# Reshaping a minibinder against the toxin RelE

The target was RelE from Lactobacillus, the toxin of an addiction module, or possibly one domain of it. The binding site combined a patch of β-sheet with the C-terminal helix beside it, forming a hydrophobic surface bordered by charged side chains.

Target sequence: MEHKIKFMYTKVFMNHWFECDLNLDDRKELEDGIIRFIQEAPVNNHGHDFPGAIMQDTGGAVKYRFTPSKSNKGKSGSYRTIYFTFDDQAKLFLFFDIYPKSKKESLTNQQKKMLKKFSKDIKLFVKRGND

Starting design, a helical minibinder of 70 residues: SPKELIAERDRLLKELPPEERKQHTKIANKLFNMLSDNMSDEDLEEYLDFEIRFAKGFIAKSKRIRAAAQ

The predicted pose of the binder on its target:
């Protein structure tokens, strides 16, 4: 079963991605992990067809853990990505932010408000196309 | 190609009344300006496919609203 899955990245995400010493091969690894999740027909993610967990009060932003399989220059660790998926079929993933999991446990209220406002703007755009 | 998709988008947006076209463009530009500066042609095609999909829906909704108001 083949699914065409699309990925878009914000400037914030890519800037922080490179600040974390992650490269484009690592980004392919992130994408491949999501593609694999969707192809394997997720059974145990609470009925969601996307990996990660929805964050409260963000308008549906998803936190998703990324652990590169090989350290680059001796680095290792896990990162938290923040993304939105807007299609009922989880065919589009918009990555909003990334940071080392060790540096941050939760979003501030202002960050949540920003995500909620972004989600509202994009959902109006998306819902018009789906209508 | 990006060039073909831009032409298709522009054709579709001409089906909207000018004020609705402006509103669509404002929201689309907000999203586009947020995206990474180093988009490949493939990245740009994915964005344009996204915009075209929602332009079609917006046109259909605008048509239904205008018909209902008659």
């Amino acid at each position: 079963m083949e699914h065409k899955i699309k990925f878009m990245y914000t400037k914030v995400f890519m800037n922080h991605w490179f600040e974390c010493d992650l490269n484009l091969d690592d980004r392919k690894e992130l994408e491949d992990g999501i593609i694999r999740f969707i192809q394997e027909a997720p059974v145990n993610n609470h009925g969601h067809d996307f990996p990660g967990a929805i964050m409260q009060d963000t308008g549906g932003a998803v936190k998703y853990r990324f652990t590169p399989s090989k350290s680059n220059k001796g680095k290792s660790g896990s990162y938290r990505t923040i993304y939105f998926t807007f299609d009922d079929q989880a065919k589009l993933f918009l990555f909003f932010d990334i940071y080392p999991k060790s540096k941050k446990e939760s979003l501030t209220n202002q960050q949540k408000k920003m995500l909620k406002k972004f989600s509202k703007d994009i959902k109006l755009f998306v819902k018009r196309g789906n209508d | 190609s990006p060039k073909e998709l831009i032409a298709e988008r522009d054709r579709l947006l001409k089906e909207l009344p000018p004020e609705e076209r402006k509103q669509h463009t404002k929201i689309a530009n907000k999203l586009f300006n947020m995206l990474s500066d180093n988009m490949s042609d493939e990245d740009l095609e994915e964005y344009l496919d996204f915009e075209i999909r929602f332009a079609k829906g917006f046109i259909a909704k605008s048509k239904r609203i205008r018909a209902a108001a008659q």

The binder's second and third helices lay against target M8, F96, F118, I122, F125 and V126, while the loop between them ran past target Y9 and K11. All structures were predicted, and every verdict on binding was computed from them rather than measured. Each mutant was made from the best design so far and compared with it.

## 1. R53S

Binder R53, in the third helix, formed a salt bridge with target D87 and a hydrogen bond with target N130. With serine in its place, the modelled interface was about as good, and the swap was not kept. S53 hydrogen-bonded to target Q89 instead, and binder R64 lost its salt bridge to target D131. These charge pairs at the rim seemed dispensable.

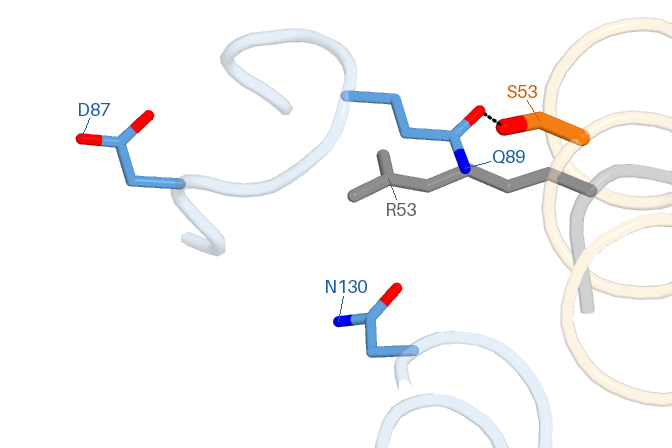
R53S beside target D87, Q89 and N130, with the old side chain in gray, the new one in orange and target residues in blue. Here and below, any dashes link polar atoms that lie close in one sampled model; a bond that most other predictions lack is treated as absent in the text.

## 2. L35I

In the binder's loop, L35 rested against target M8. The model found the isoleucine mutant about equally likely to bind, so leucine stayed. I35 could not be placed reliably, leaving no contacts to explain the result.

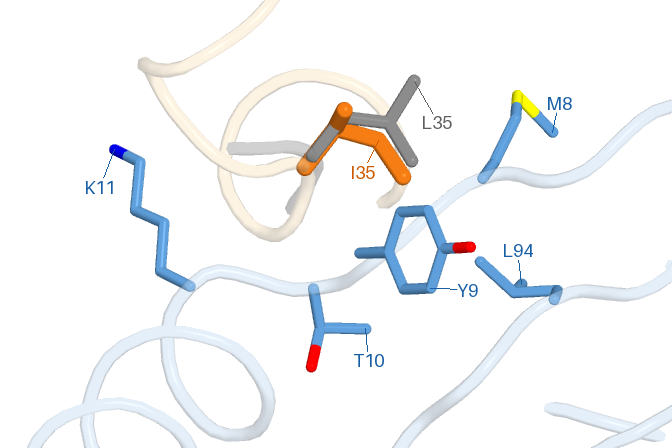
L35I with target M8, Y9, T10, K11 and L94.

## 3. E46K

E46, in the binder's third helix, only grazed target K6 and F7. Reversing its charge was predicted to be tolerated, without benefit, and was not adopted. Lysine made equally faint contact with the same residues, probably too faint for its charge to matter.

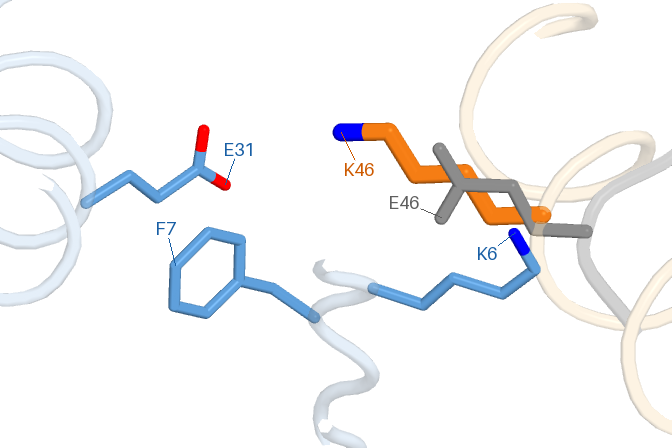
E46K near target K6, F7 and E31.

## 4. K30L

From the second helix, binder K30 formed a salt bridge with target D121 but also sat near the positive charge of target K117. The modelled interface held steady with leucine, and K30 was retained. The new side chain's position was uncertain. Losing an attraction and a repulsion together may have had little net effect.

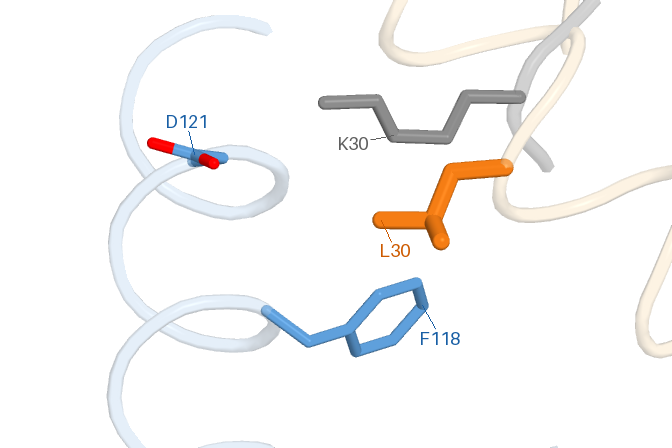
K30L alongside target F118 and D121.

## 5. G57Q

Binder G57, in the third helix, scarcely reached target R128 and G129. Glutamine left the design no more or less likely to bind, by the model, and was set aside. Q57 hydrogen-bonded to target D88, while binder F54 lost contact with target G129 and binder R64 lost its salt bridge to target D131. The gain and losses may have cancelled.

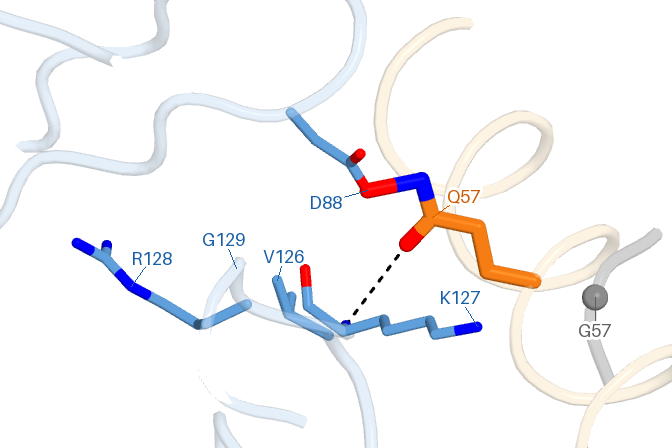
G57Q with target D88 and V126 through G129.

## 6. S36D

The backbone of binder loop residue S36 was hydrogen-bonded to the backbone of target Y9. With aspartate, the modelled interface improved greatly, and this mutant became the best design so far. D36 kept the backbone bond and also packed against target M14. That contact may have seated the loop more firmly. D36 formed no salt bridge, so the gain could not simply be assigned to its charge.

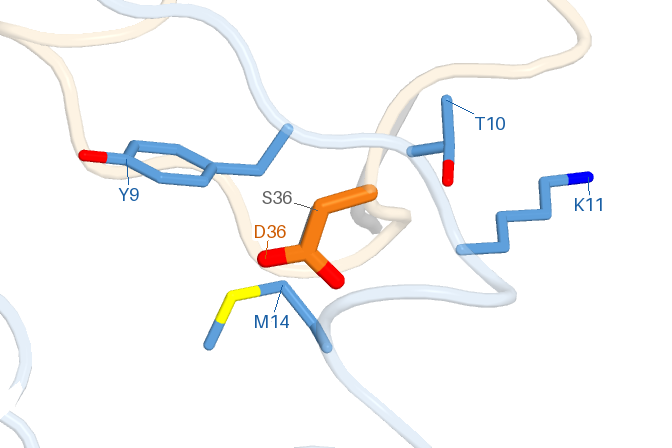
S36D next to target Y9, T10, K11 and M14.

## 7. E51K

E51, in the binder's third helix, had no lasting contact with the target. Lysine was predicted to be damaging and was rejected. K51 did not engage the target either, but the binder shifted. Binder L35, F50 and K56 gained contacts with target T10, I122 and G129, respectively, while binder D37 lost its packing and salt bridge with target K11, and binder Q23 its hydrogen bond to target R128. The effect was presumably indirect, perhaps arising from altered charge interactions within the binder.

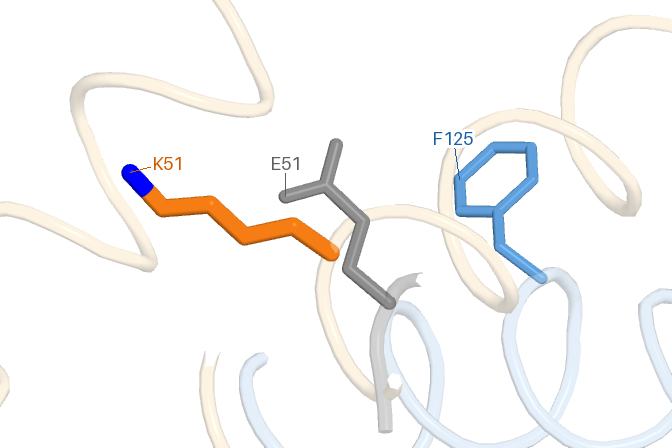
E51K shown with target F125.

## 8. F58W

Binder F58, in the third helix, leaned on target R128. The tryptophan mutant was more likely to bind, by the model, and the swap was carried forward. W58 packed against both R128 and F125 of the target and hydrogen-bonded to the F125 backbone. Tryptophan offers a broader ring and an NH donor that phenylalanine lacks, and both features plausibly helped.

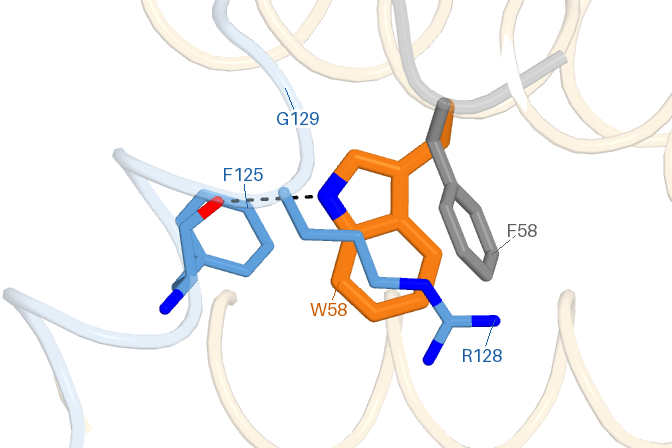
F58W beside target F125, R128 and G129.

## 9. M34Y + R64P

At the end of the second helix, binder M34 nestled against target T10, F96 and F118 and shared a backbone hydrogen bond with target K11. Binder R64, in the third helix, formed a salt bridge with target D131. The modelled interface deteriorated sharply, and neither swap was kept.

Y34 lay against target F96 and M114, without the backbone bond, and P64 made no stable contact. The binder moved, its H24 sliding from target F125 to R128 and its K30 parting from target D121. A rigid ring may have fitted poorly where methionine had been, and proline can disrupt a helix, but this mutant could not separate the two effects.

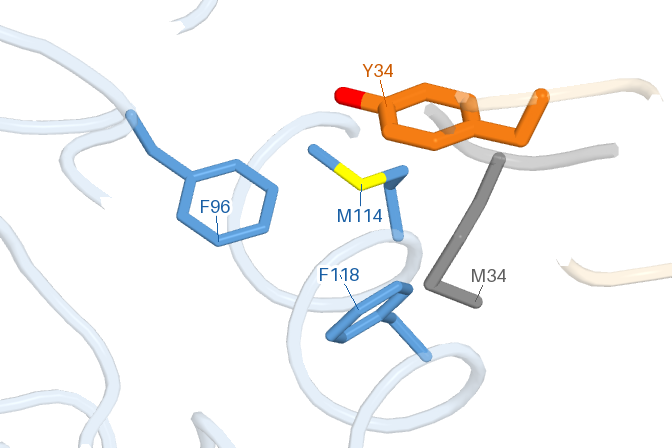
M34Y with target F96, M114 and F118, the old binder overlaid on the new pose.

## 10. M34Q

This swap put glutamine in place of binder M34, which touched target T10, F96 and F118. It was predicted to be tolerated but brought no gain, so methionine remained. Q34 preserved the backbone bond to target K11 and the packing against target F118, and binder I27 gained contact with target D121. Glutamine is polar but, like methionine, flexible and slender, which suggested that shape mattered more here than hydrophobicity.

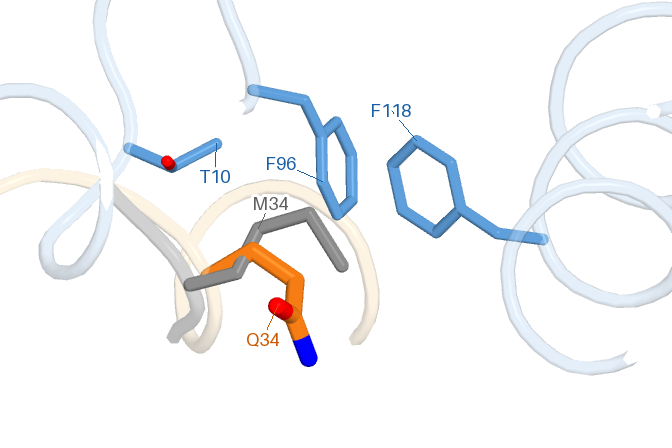
M34Q among target T10, F96 and F118.

## 11. F54I + I65E

Both positions lay in the binder's third helix. F54 contacted target D87, F125, V126 and G129, whereas I65 had no consistent partner on the target. Together the swaps were predicted to be advantageous, and both entered the best design so far.

I54 still covered target F125, V126 and G129 but no longer touched D87, and E65 formed a salt bridge with target R128. Binder K30 also came close to the like-charged target K117 again. A more compact hydrophobic residue, the new charge pair or both could account for the gain, as neither swap was tested alone.

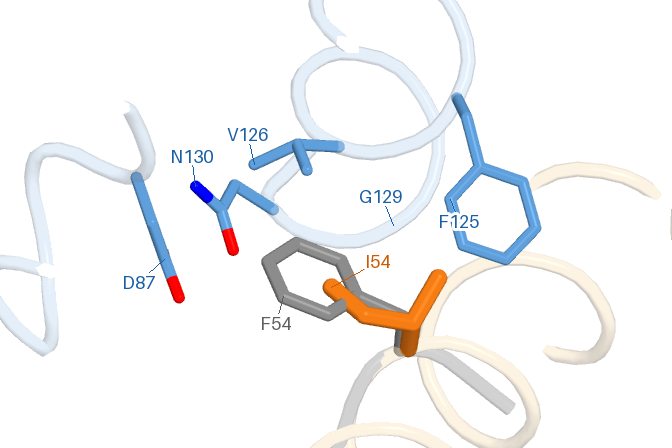
F54I with target D87, F125, V126, G129 and N130.

## 12. D36P

Binder D36 touched target M14 and made the loop's backbone bond to target Y9. Proline left the modelled interface about level and was not adopted. Lacking a backbone NH, P36 made no such bond, but it packed against target T10, K11 and M14, which may have compensated. Elsewhere, binder D49 gained a salt bridge to target K6, and binder D37 stopped packing against target K11. A negative charge at position 36 appeared unnecessary.

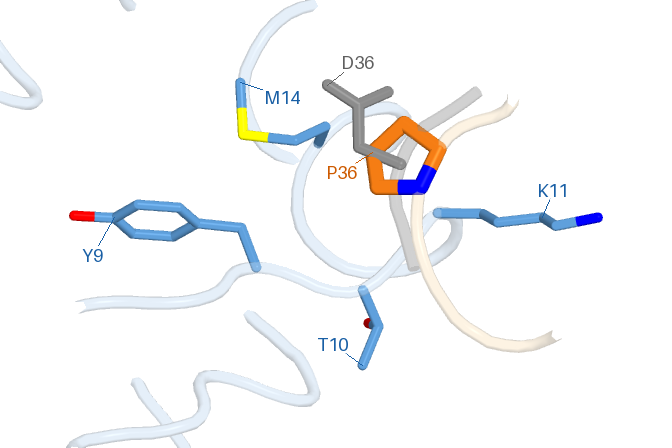
D36P next to target Y9, T10, K11 and M14.

## 13. M34F

Phenylalanine replaced binder M34, which sat against target T10, F96 and F118 with its backbone bonded to target K11. By the model, this mutant was far less likely to bind, and it was discarded. F34 met target F96, M114 and F118, but the backbone bond disappeared and the binder shifted. Binder H24 again moved from target F125 to R128, and binder E20 lost its salt bridge to target R128. An aromatic swap alone thus did large predicted harm where glutamine had done none, probably because the ring could not fit without displacing the helix.

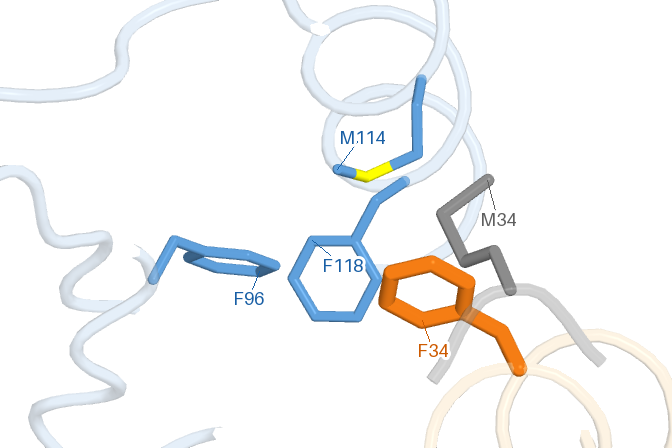
M34F with target F96, M114 and F118, the old binder superimposed on the new pose.

## 14. Y47T

Y47, in the binder's third helix, lay against target M8. Threonine made little difference to the predicted likelihood of binding, and tyrosine was retained. T47 still reached target M8, although binder F50 lost contact with target F125 and V126. Covering this methionine apparently did not require a large ring.

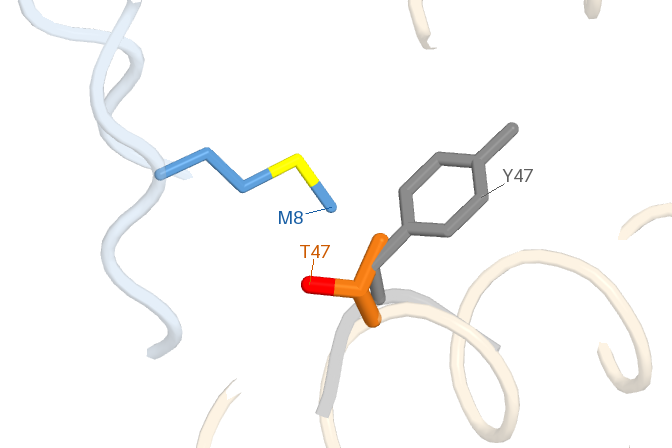
Y47T beside target M8.

## 15. E46V

In the best design so far, binder E46 packed against target K6 and hydrogen-bonded to the backbone of target F7. The modelled interface improved with valine, and the swap was kept. V46 contacted target K6 and M8, and binder F50 reached target F86, though binder A28 lost touch with target F125. Since lysine had changed little here in an earlier background, the likely benefit was nonpolar packing against the target strand, rather than the removal of a negative charge.

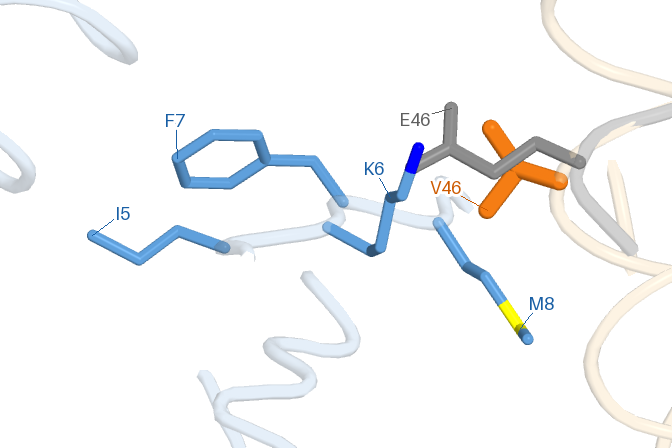
E46V along target I5, K6, F7 and M8.

## 16. H24F + D36S

Binder H24, in the second helix, rested on target F125, and binder D36 engaged target Y9 and M14. The pair of swaps was predicted to be tolerated, with no clear gain, and was not carried forward. F24 stayed on target F125, S36 kept both contacts of the aspartate, and binder L31 lost contact with target I122.

Restoring serine might have been expected to undo the large predicted gain from S36D. This time, however, serine reached target M14, so the loop's seating may have mattered more than the residue's identity. Alternatively, F24 may have offset a loss.

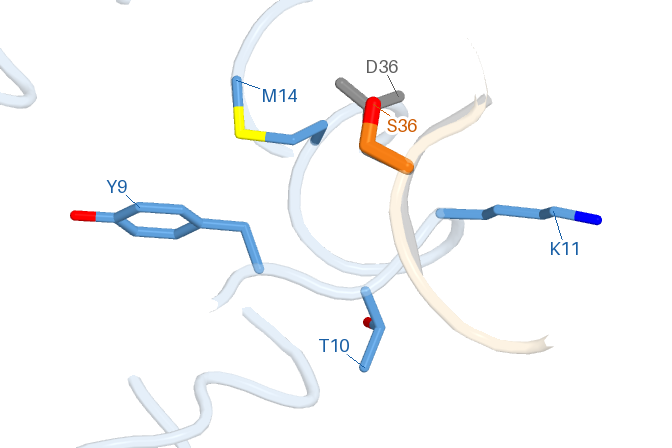
D36S next to target Y9, T10, K11 and M14.

## 17. L31G + K61N

Binder L31, in the second helix, fitted against target L94, F118 and I122. Binder K61, in the third, touched target R128 and D131 and formed a salt bridge with the latter. The combination was predicted to be severely damaging and was rejected.

G31 only brushed target F118, and N61 hydrogen-bonded to the backbone of target R128. Binder F32 took up contacts with target L94 and I122, but binder N33 and M34 lost their backbone bonds to target K11, and M34 left target F96. Glycine probably opened a hydrophobic gap and loosened the helix, although the lost salt bridge may also have contributed.

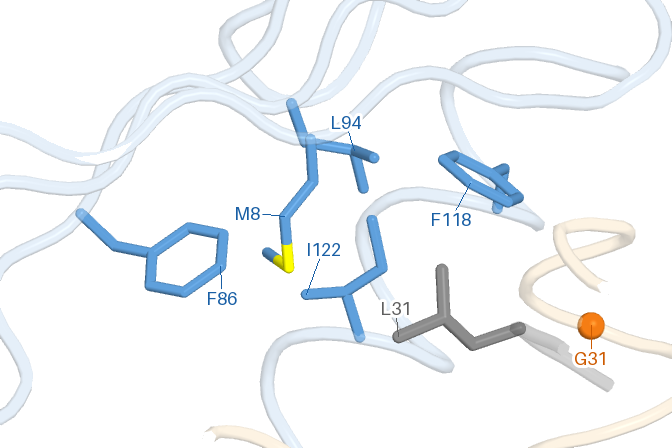
L31G with target M8, F86, L94, F118 and I122.

## The resulting design

The best design overall was mutant 15, carrying S36D + E46V + F54I + F58W + I65E. By the model, it was far more likely to bind than the starting design, and its interface was predicted with confidence.

Final sequence: SPKELIAERDRLLKELPPEERKQHTKIANKLFNMLDDNMSDEDLEVYLDFEIRIAKGWIAKSKRERAAAQ

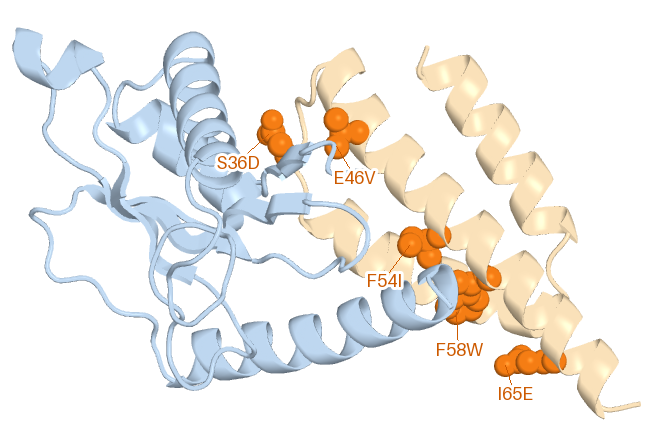
The final complex, with the target in pale blue, the binder in pale orange and side chains that differ from the start as orange spheres.

## What this target wants from a binder

The predictions favored a closely fitted hydrophobic center. Binder I27, L31, F50 and I54 covered the target's C-terminal helix and the neighboring sheet, while a small nonpolar residue at binder position 46 extended the packing over target K6 and M8. Tryptophan suited position 58, where it could both lie against target F125 and bond to its backbone. Position 34 called for a slender, flexible side chain such as methionine or glutamine.

The favored loop ran close to target Y9 and K11, with binder position 36 touching target M14, as aspartate did and as proline and serine also could in later designs. At the rim, binder E20 and E65 paired with target R128, although E65 was only assessed together with I54. Binder positions 30, 35, 47, 53 and 57 accepted the swaps tried.

The predictions argued against an aromatic ring at binder position 34, lysine at position 51 despite its lack of target contact, and the combined loss of L31 and K61.